# Designing a minibinder against a DUF1311 domain-containing protein

A surface that mixes charged, polar and greasy groups is awkward to bind, because covering the greasy parts can strip water from polar neighbours that then need new partners. The site on this DUF1311 domain-containing protein from Alphaproteobacteria posed that problem to a 94-residue minibinder.

Target sequence: MLGQVDAAFAKALDAAITEDASYSSVMSRKNEPVDPKFLVAPALKQAQEGWLQYLKNQCRAEGETRHGGSGTDSINSLCRYRLAKQRLAELETTISLIQR

Starting binder: MTIREQIKEKANQFLPILRYAHSEFDSGEMPQDDLEEIAEAVVSDVESAAEDGELDPFSDSNFKEYLSVLIEPLSDQPGEGIEEAIASLAALAN

Here is the predicted structure of the unmutated complex.
């Protein structure tokens, strides 16, 4: 599942870069500066970095409900699968929003 | 807690995990790599449970036998092995 998330992020980032280039071209024709706060690609990169941190911390928190006991590895694996499945759907929605 | 009760407790702990993973894999939602990761995690947790208890290793032949029945199917063929492991755990939980 995480491999599919990485592939979906790469696809979403490529779409975001293309969209940002289109926006920059419009602003250039207007003789206006490109405002980085309106770019998709930087925001998506930050979101993915935040998600990877969330994944690590959330799954650790769920595993620590075992307080070092058995079941920790099983909880971590289920957590990673669950969160990766959710993230894949979010990235697919992001691609759809960009390509509209 | 007797060894029989410990086996039953561990069967009840892992059986829902394996049933969930099997359901997600059978429906096509879960890729095989994720099923294999979950199966390996269950094996690791079962092995850790065997090591963590105050079990007398010379009196634990039945516990080691039940672990090998669970571990072998999951290690060889996670898709088919998970059904066999579920059946084995359900028998132990009774």
């Amino acid at each position: 599942m995480l491999g599919q998330v990485d592939a979906a992020f790469a696809k979403a980032l490529d779409a975001a870069i293309t969209e940002d280039a289109s926006y920059s071209s419009v602003m250039s024709r207007k003789n206006e500066p490109v405002d980085p706060k309106f770019l998709v690609a930087p925001a998506l990169k930050q979101a993915q970095e935040g998600w990877l941190q969330y994944l690590k911390n959330q799954c650790r928190a769920e595993g620590e409900t075992r307080h070092g006991g058995s079941g920790t590895d099983s909880i971590n694996s289920l957590c990673r699968y669950r969160l990766a499945k959710q993230r894949l759907a979010e990235l697919e929605t992001t691609i759809s929003l960009i390509q509209r | 807690m007797t060894i029989r009760e410990q086996i039953k407790e561990k069967a009840n702990q892992f059986l829902p995990i394996l049933r969930y993973a099997h359901s997600e894999f059978d429906s096509g939602e879960m890729p095989q790599d994720d099923l294999e990761e979950i199966a390996e995690a269950v094996v690791s947790d079962v092995e850790s449970a065997a090591e963590d208890g105050e079990l007398d290793p010379f009196s634990d032949s039945n516990f080691k036998e039940y672990l090998s029945v669970l571990i072998e199917p999951l290690s060889d063929q996670p898709g088919e092995g998970i059904e066999e492991a579920i059946a084995s755990l359900a028998a132990l939980a009774n």

The target offered a loop containing S70 and G71, followed by a helix bearing acidic D73, polar S74 and S77, hydrophobic L78, aromatic Y81, and basic R80 and K85. Its R66 and N-terminal M1 also lay at the site. The binder met this surface with its first two helices and the loop between them.

All structures and binding outcomes here were predicted in silico from a model's assessment of the interface, and none was measured. Each variant was built from, and compared with, the best design so far, called the reference. Substitutions always refer to the binder.

## Q77M

The binder's Q77 sat in a loop without lasting contact with the target. Replacing it with methionine was predicted to improve binding, and this variant became the reference.

M77 made no steady contact either. Elsewhere, the binder's E54 gained a hydrogen bond to target S70, while K10 lost one. Any benefit was presumably indirect, perhaps through the binder's own packing.

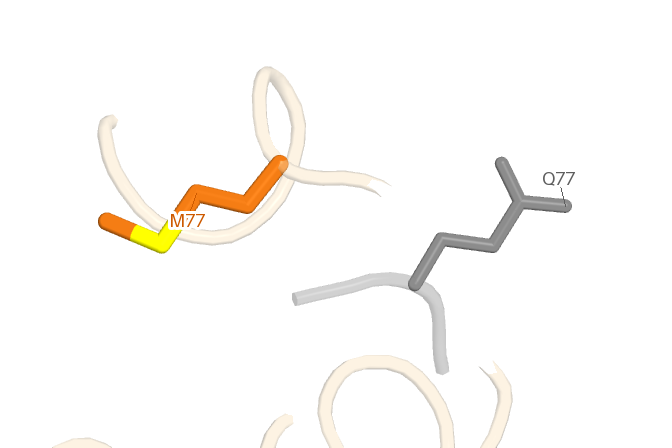
Q77M, with the old binder laid onto the new pose and no target residue near enough to draw; close-ups show old side chains in gray, new ones in orange and target residues in blue. Dashes in these pictures mark polar contacts in a single prediction; the discussion ignores those that don't recur across predictions.

## H22K + S23K + D52N + Y66F

The binder's H22 and S23 in helix 1, D52 in helix 2 and Y66 in helix 3 all lacked steady target contacts. Together, their substitutions were predicted to be helpful, and they were carried forward with M77 as the new reference.

Only N52 reached the target, grazing S70. The binder's E54 added a hydrogen bond to that serine's backbone, and E37 packed against target S77. No substitution could be credited individually.

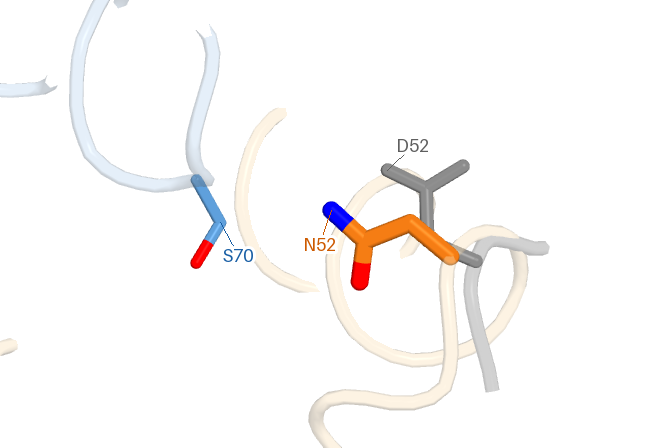
D52N beside target S70.

## K10R + Y20T + E29A + E37D

In the reference, K10 hydrogen-bonded to target S70, and Y20 lay against target L78 and Y81. E29 and E37 formed salt bridges with target K85 and R80, respectively. Changing all four was predicted to impair binding, so the reference stood.

R10 had no steady contact, T20 retained only target L78, and both salt bridges disappeared, although A29's backbone hydrogen-bonded to target Y81. Aspartate kept the charge at position 37 but may have been too short to use it.

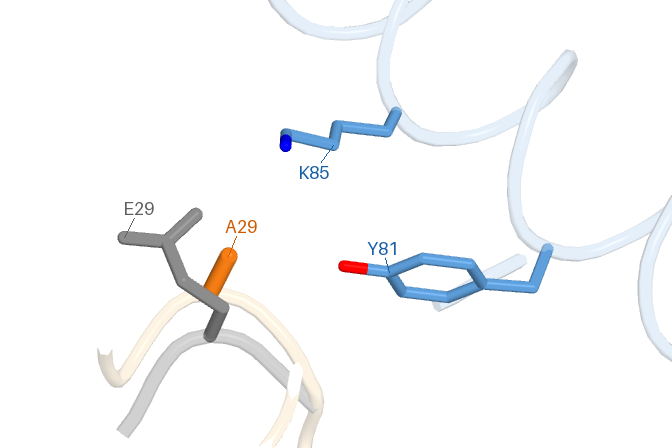
E29A with target Y81 and K85.

## F14L

The binder's F14, in helix 1, rested on target G71. Leucine here was predicted to be harmful and was not kept.

L14 only brushed target G71 and S74, and despite new contacts elsewhere, the binder's Y20 came away from target Y81. Glycine leaves its backbone exposed, and a flat ring probably covered it better than a smaller, branched side chain.

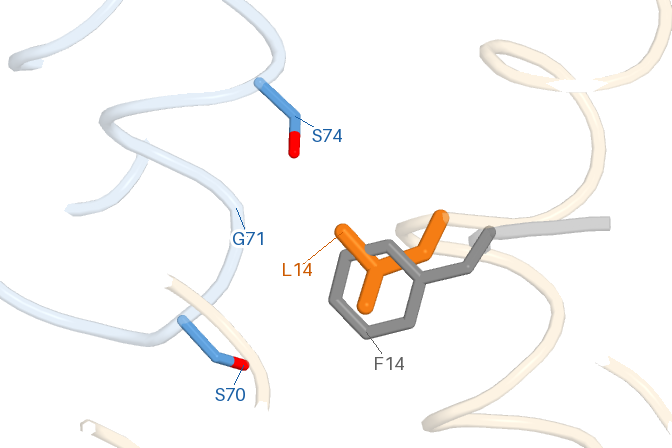
F14L near target S70, G71 and S74.

## Q13N + E29L + E37D + D45H

The binder's Q13 hydrogen-bonded to the backbone of target S70, while E29 and E37 held their salt bridges. D45, in helix 2, hydrogen-bonded to the target backbone from G71 through S74 and to the S74 side chain. This combination was predicted to impair binding severely and was discarded.

The model could not place the variant reliably. A carboxylate suits the exposed backbone NH groups where a helix begins, which histidine would match poorly, but the other substitutions could also have been responsible.

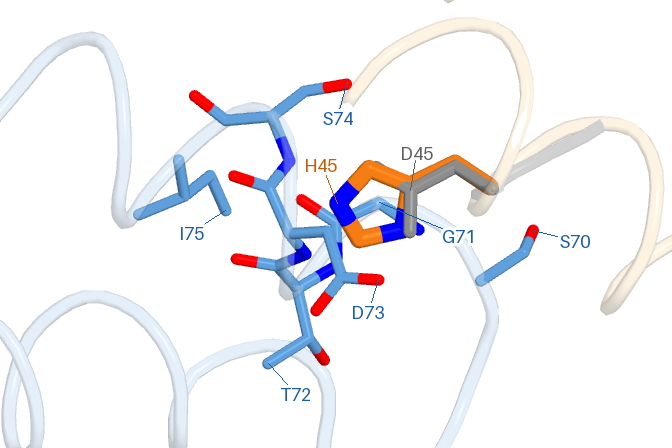
D45H, with the variant laid onto the earlier design's pose, near target S70, G71, T72, D73, S74 and I75.

## Q13R + P31A + D34Y + V42N

Besides Q13's bond to target S70, this set involved P31 and D34, which both lay against target M1. D34 also bonded to that residue's backbone and touched target Y81, while V42 skimmed target S74. The variant was predicted to be very harmful and was dropped.

Y34 preserved the aspartate's contacts and added target A84, but A31 lost target M1. R13 bonded to target S70 while bringing positive charge near target R66. Repulsion may have contributed, though it was not isolated.

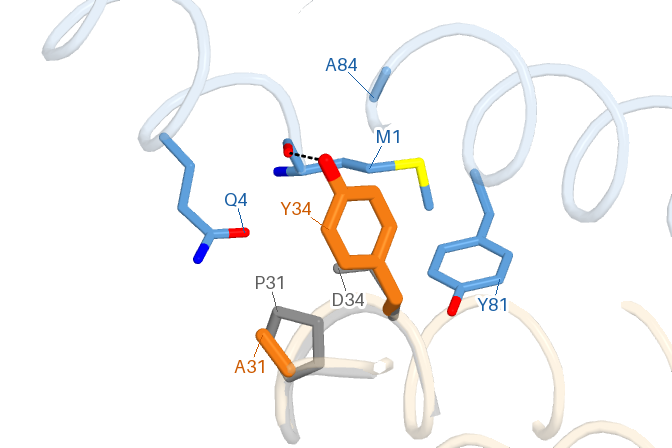
D34Y and P31A with target M1, Q4, Y81 and A84.

## F14K + E24Y + E37T + A41N

The binder's E24 packed against and hydrogen-bonded to target Y81, and paired with target K85. F14 covered target G71, E37 paired with target R80, and A41 sat against target D73. Substituting all four was predicted to impair binding greatly, leaving the reference in place.

No dependable binding arrangement emerged. Losing two acids that faced basic residues, along with an aromatic ring, plausibly removed too much support at once.

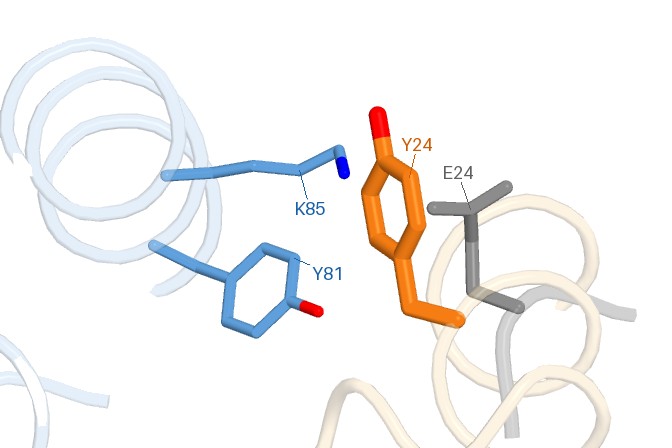
E24Y with target Y81 and K85.

## F14H + I17E + M30Q + A41P

The binder's F14, I17, M30 and A41 made nonpolar contacts with target G71, L78, Y81 and D73, respectively. Their joint replacement was predicted to be highly harmful and was rejected.

The position of this variant on the target was uncertain. Glutamate would put charge against a leucine, and proline could disrupt helix 2, but the individual effects could not be separated.

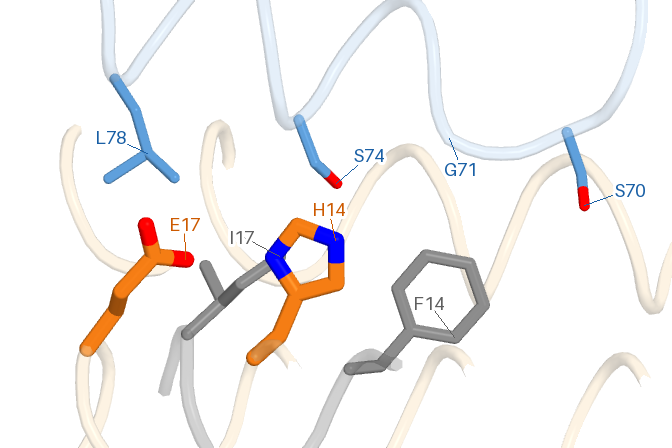
I17E and F14H, with the variant laid onto the earlier design's pose, near target S70, G71, S74 and L78.

## A41G

The methyl group of A41, in the binder's helix 2, lay against target D73. Removing it was predicted to impair binding, so alanine stayed.

G41 made only glancing contact with target D73, S74 and S77. The methyl probably filled a small space, and glycine's flexibility may also have loosened the helix.

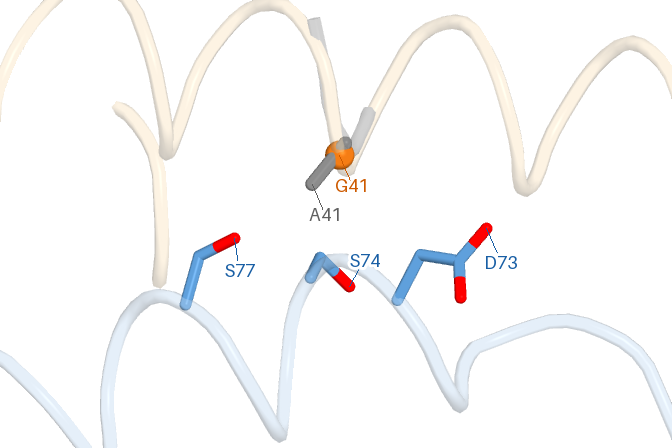
A41G with target D73, S74 and S77.

## K10R

The binder's K10 hydrogen-bonded to target S70 despite lying near the like-charged target R66. Arginine, now introduced alone, was predicted to be harmful, and lysine was retained.

R10 held no steady contact, and the binder's E54 lost its bond to the backbone of target S70. The bulkier guanidinium group seemed to fit this spot less well, even with the same charge.

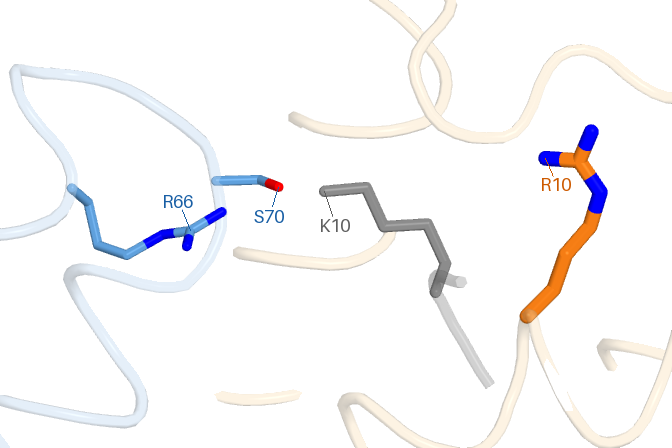
K10R with target R66 and S70.

## M77Q

M77, in a binder loop, had no persistent contact with the target. Restoring the original glutamine was predicted to impair binding sharply, so methionine remained.

Q77 also stayed clear of the target, and the binder's Q13 lost its bond to the backbone of target S70. The result agreed with the earlier preference for methionine, but direct contacts did not explain its size.

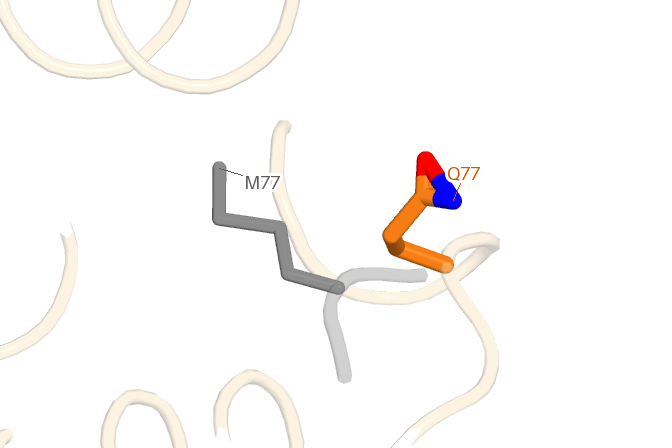
M77Q, with the old binder laid onto the new pose and no target residue close enough to appear.

## E29G

From the loop between the binder's first two helices, E29 formed a salt bridge with target K85. Glycine was predicted to be very harmful here and was not adopted.

G29 offered a backbone hydrogen bond to target Y81 instead, while the binder's Q13 and E37 lost contacts with target S70 and S77, respectively. The missing charge pair and a floppier loop may both have mattered.

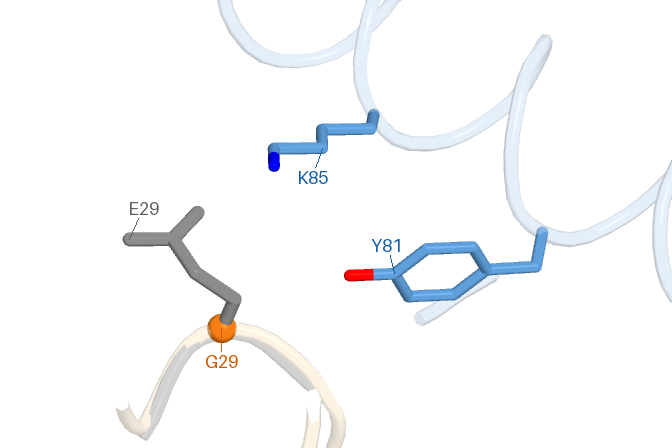
E29G with target Y81 and K85.

## A41K

The binder's A41 packed against target D73, an acid that a lysine might pair with. The substitution was predicted to impair binding strongly, and the reference was unchanged.

K41 lay against target D73 and S77 but formed no salt bridge. The binder's S44 lost its hydrogen bond to target D73, and Q13 shifted from the target's S70 backbone toward R66. Taken with A41G, this suggested a space sized for a methyl group.

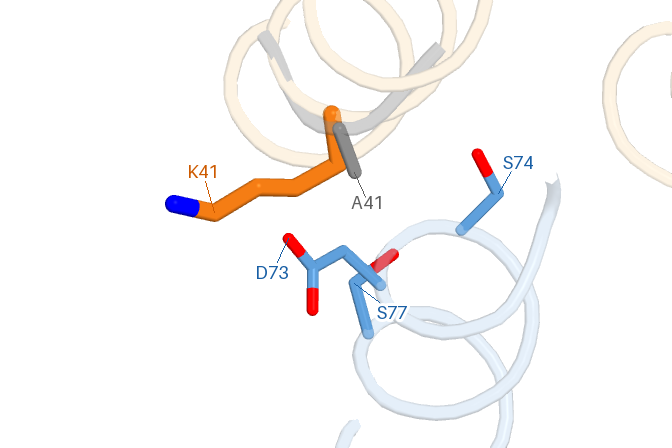
A41K with target D73, S74 and S77.

## F14V + Y20E + E24D + E29A

The binder's F14 covered target G71, Y20 spanned target L78 and Y81, and E24 and E29 shared target K85. These substitutions together were predicted to be severely harmful and were set aside.

D24 kept the glutamate's interactions, but V14 lost steady contact, E20 touched only target L78, and A29 had no salt bridge. Losing both rings and a charge pair was a plausible cause.

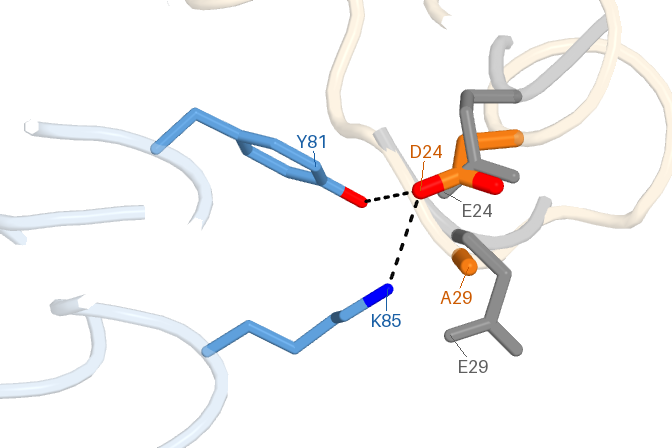
E24D and E29A with target Y81 and K85.

## P31W

P31, in the loop before the binder's helix 2, nestled against target M1. Tryptophan was predicted to impair binding and was not carried forward.

W31 packed against target Q4 instead. The large ring apparently did not make up for proline's fit against the methionine, or perhaps for its stiffening of the loop.

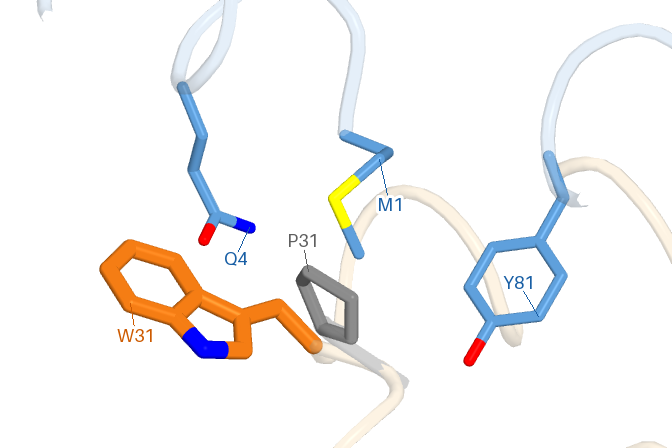
P31W with target M1, Q4 and Y81.

## E37S

The binder's E37 reached from helix 2 across target S77 to a salt bridge with target R80. Serine in its place was predicted to be harmful, so glutamate was kept.

S37 scarcely reached target S77, and the salt bridge was gone. Since aspartate had also failed to form that bridge, both length and charge probably mattered.

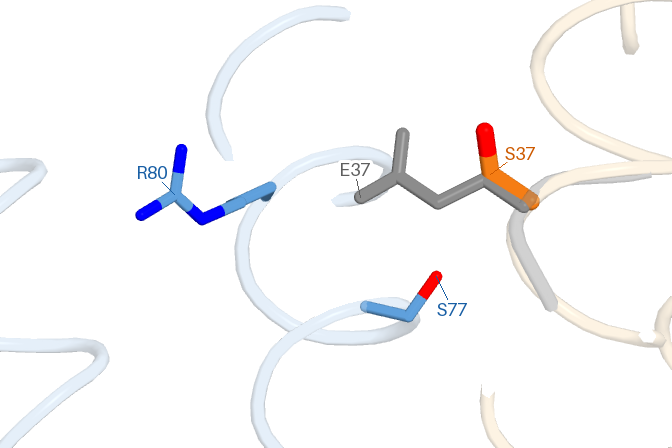
E37S with target S77 and R80.

## E29M

The carboxylate of the binder's E29 paired with target K85. Methionine, similar in length but uncharged, was predicted to impair binding, and the reference held.

M29 packed against the target lysine without a salt bridge. The penalty was smaller than with glycine, suggesting that a long side chain supplied part of this position's value and the charge added more.

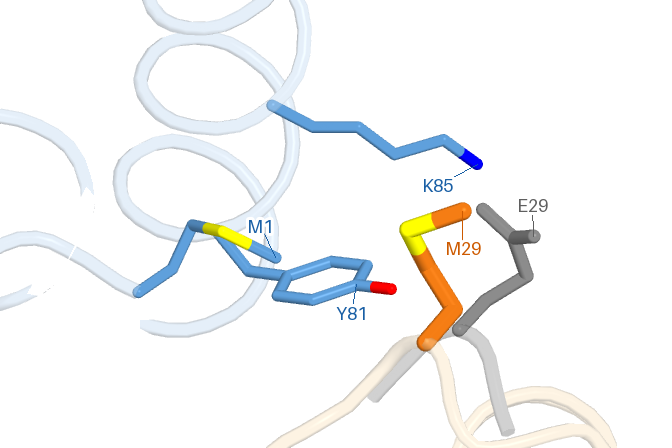
E29M with target M1, Y81 and K85.

## Q13K + I17M + E24D + E37Q

The binder's Q13 bonded to the backbone of target S70, I17 touched target L78, and E24 and E37 paired with target K85 and R80, respectively. A large impairment of binding was predicted for this set, which was not kept.

M17 spread onto target S74 and I75, and D24 again preserved the old interactions. However, K13 lost the hydrogen bond and sat near the positive target R66, while Q37 formed no salt bridge. Poorer charge matching may have outweighed the extra packing.

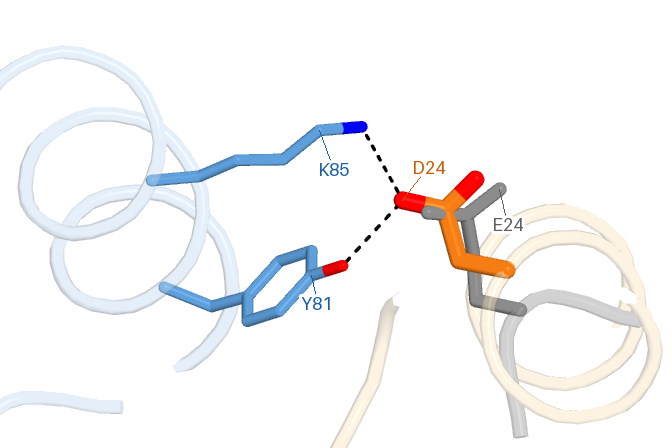
E24D with target Y81 and K85.

## D34M

D34, in the binder's helix 2, hydrogen-bonded to the backbone of target M1 and packed against target M1 and Y81. Methionine was predicted to be harmful, so aspartate stayed.

M34 lay against target S77 and Y81 but left M1, and the binder's I38 lost its packing on target S77 and L78. The new side chain may have crowded this neighbour while giving up a useful polar contact.

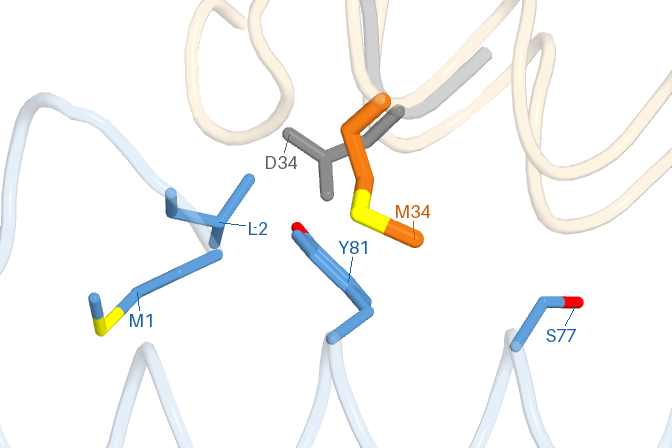
D34M with target M1, L2, S77 and Y81.

## The best design

The best design overall carried H22K + S23K + D52N + Y66F + Q77M. It was predicted to bind far better than the starting binder, with a confidently modelled interface, although none of these residues made a firm target contact.

Final binder: MTIREQIKEKANQFLPILRYAKKEFDSGEMPQDDLEEIAEAVVSDVESAAENGELDPFSDSNFKEFLSVLIEPLSDMPGEGIEEAIASLAALAN

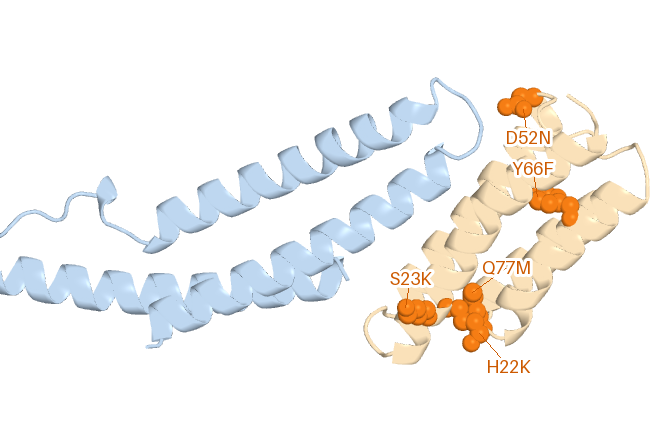
The final complex, with the target in pale blue, the binder in pale orange and side chains that differ from the start as orange spheres.

## What the predictions favored

The predictions favored a nonpolar patch bordered by well-placed polar groups. The binder's I17, Y20, M30 and I38 covered target L78 and Y81, though none was tested alone. Single substitutions supported an aromatic ring at binder position 14 over target G71, alanine at 41 against target D73, and proline at 31 against target M1.

Around that patch, the predictions favored glutamates at binder positions 29 and 37 for target K85 and R80, and aspartate at 34 for the target's N-terminus. An acid at binder position 24 engaged target Y81 and K85, while D45 bonded to the backbone at the start of the target helix, although both were changed only in combinations. The binder's K10, Q13 and E54 supplied hydrogen bonds to target S70. Away from the interface, methionine was preferred to glutamine at binder position 77.

The predictions argued against removing the salt-bridging acids, using glycine at binder position 29 or 41, crowding position 41, and swapping K10 for arginine. More tentatively, they disfavored positive charge at binder position 13, beside target R66.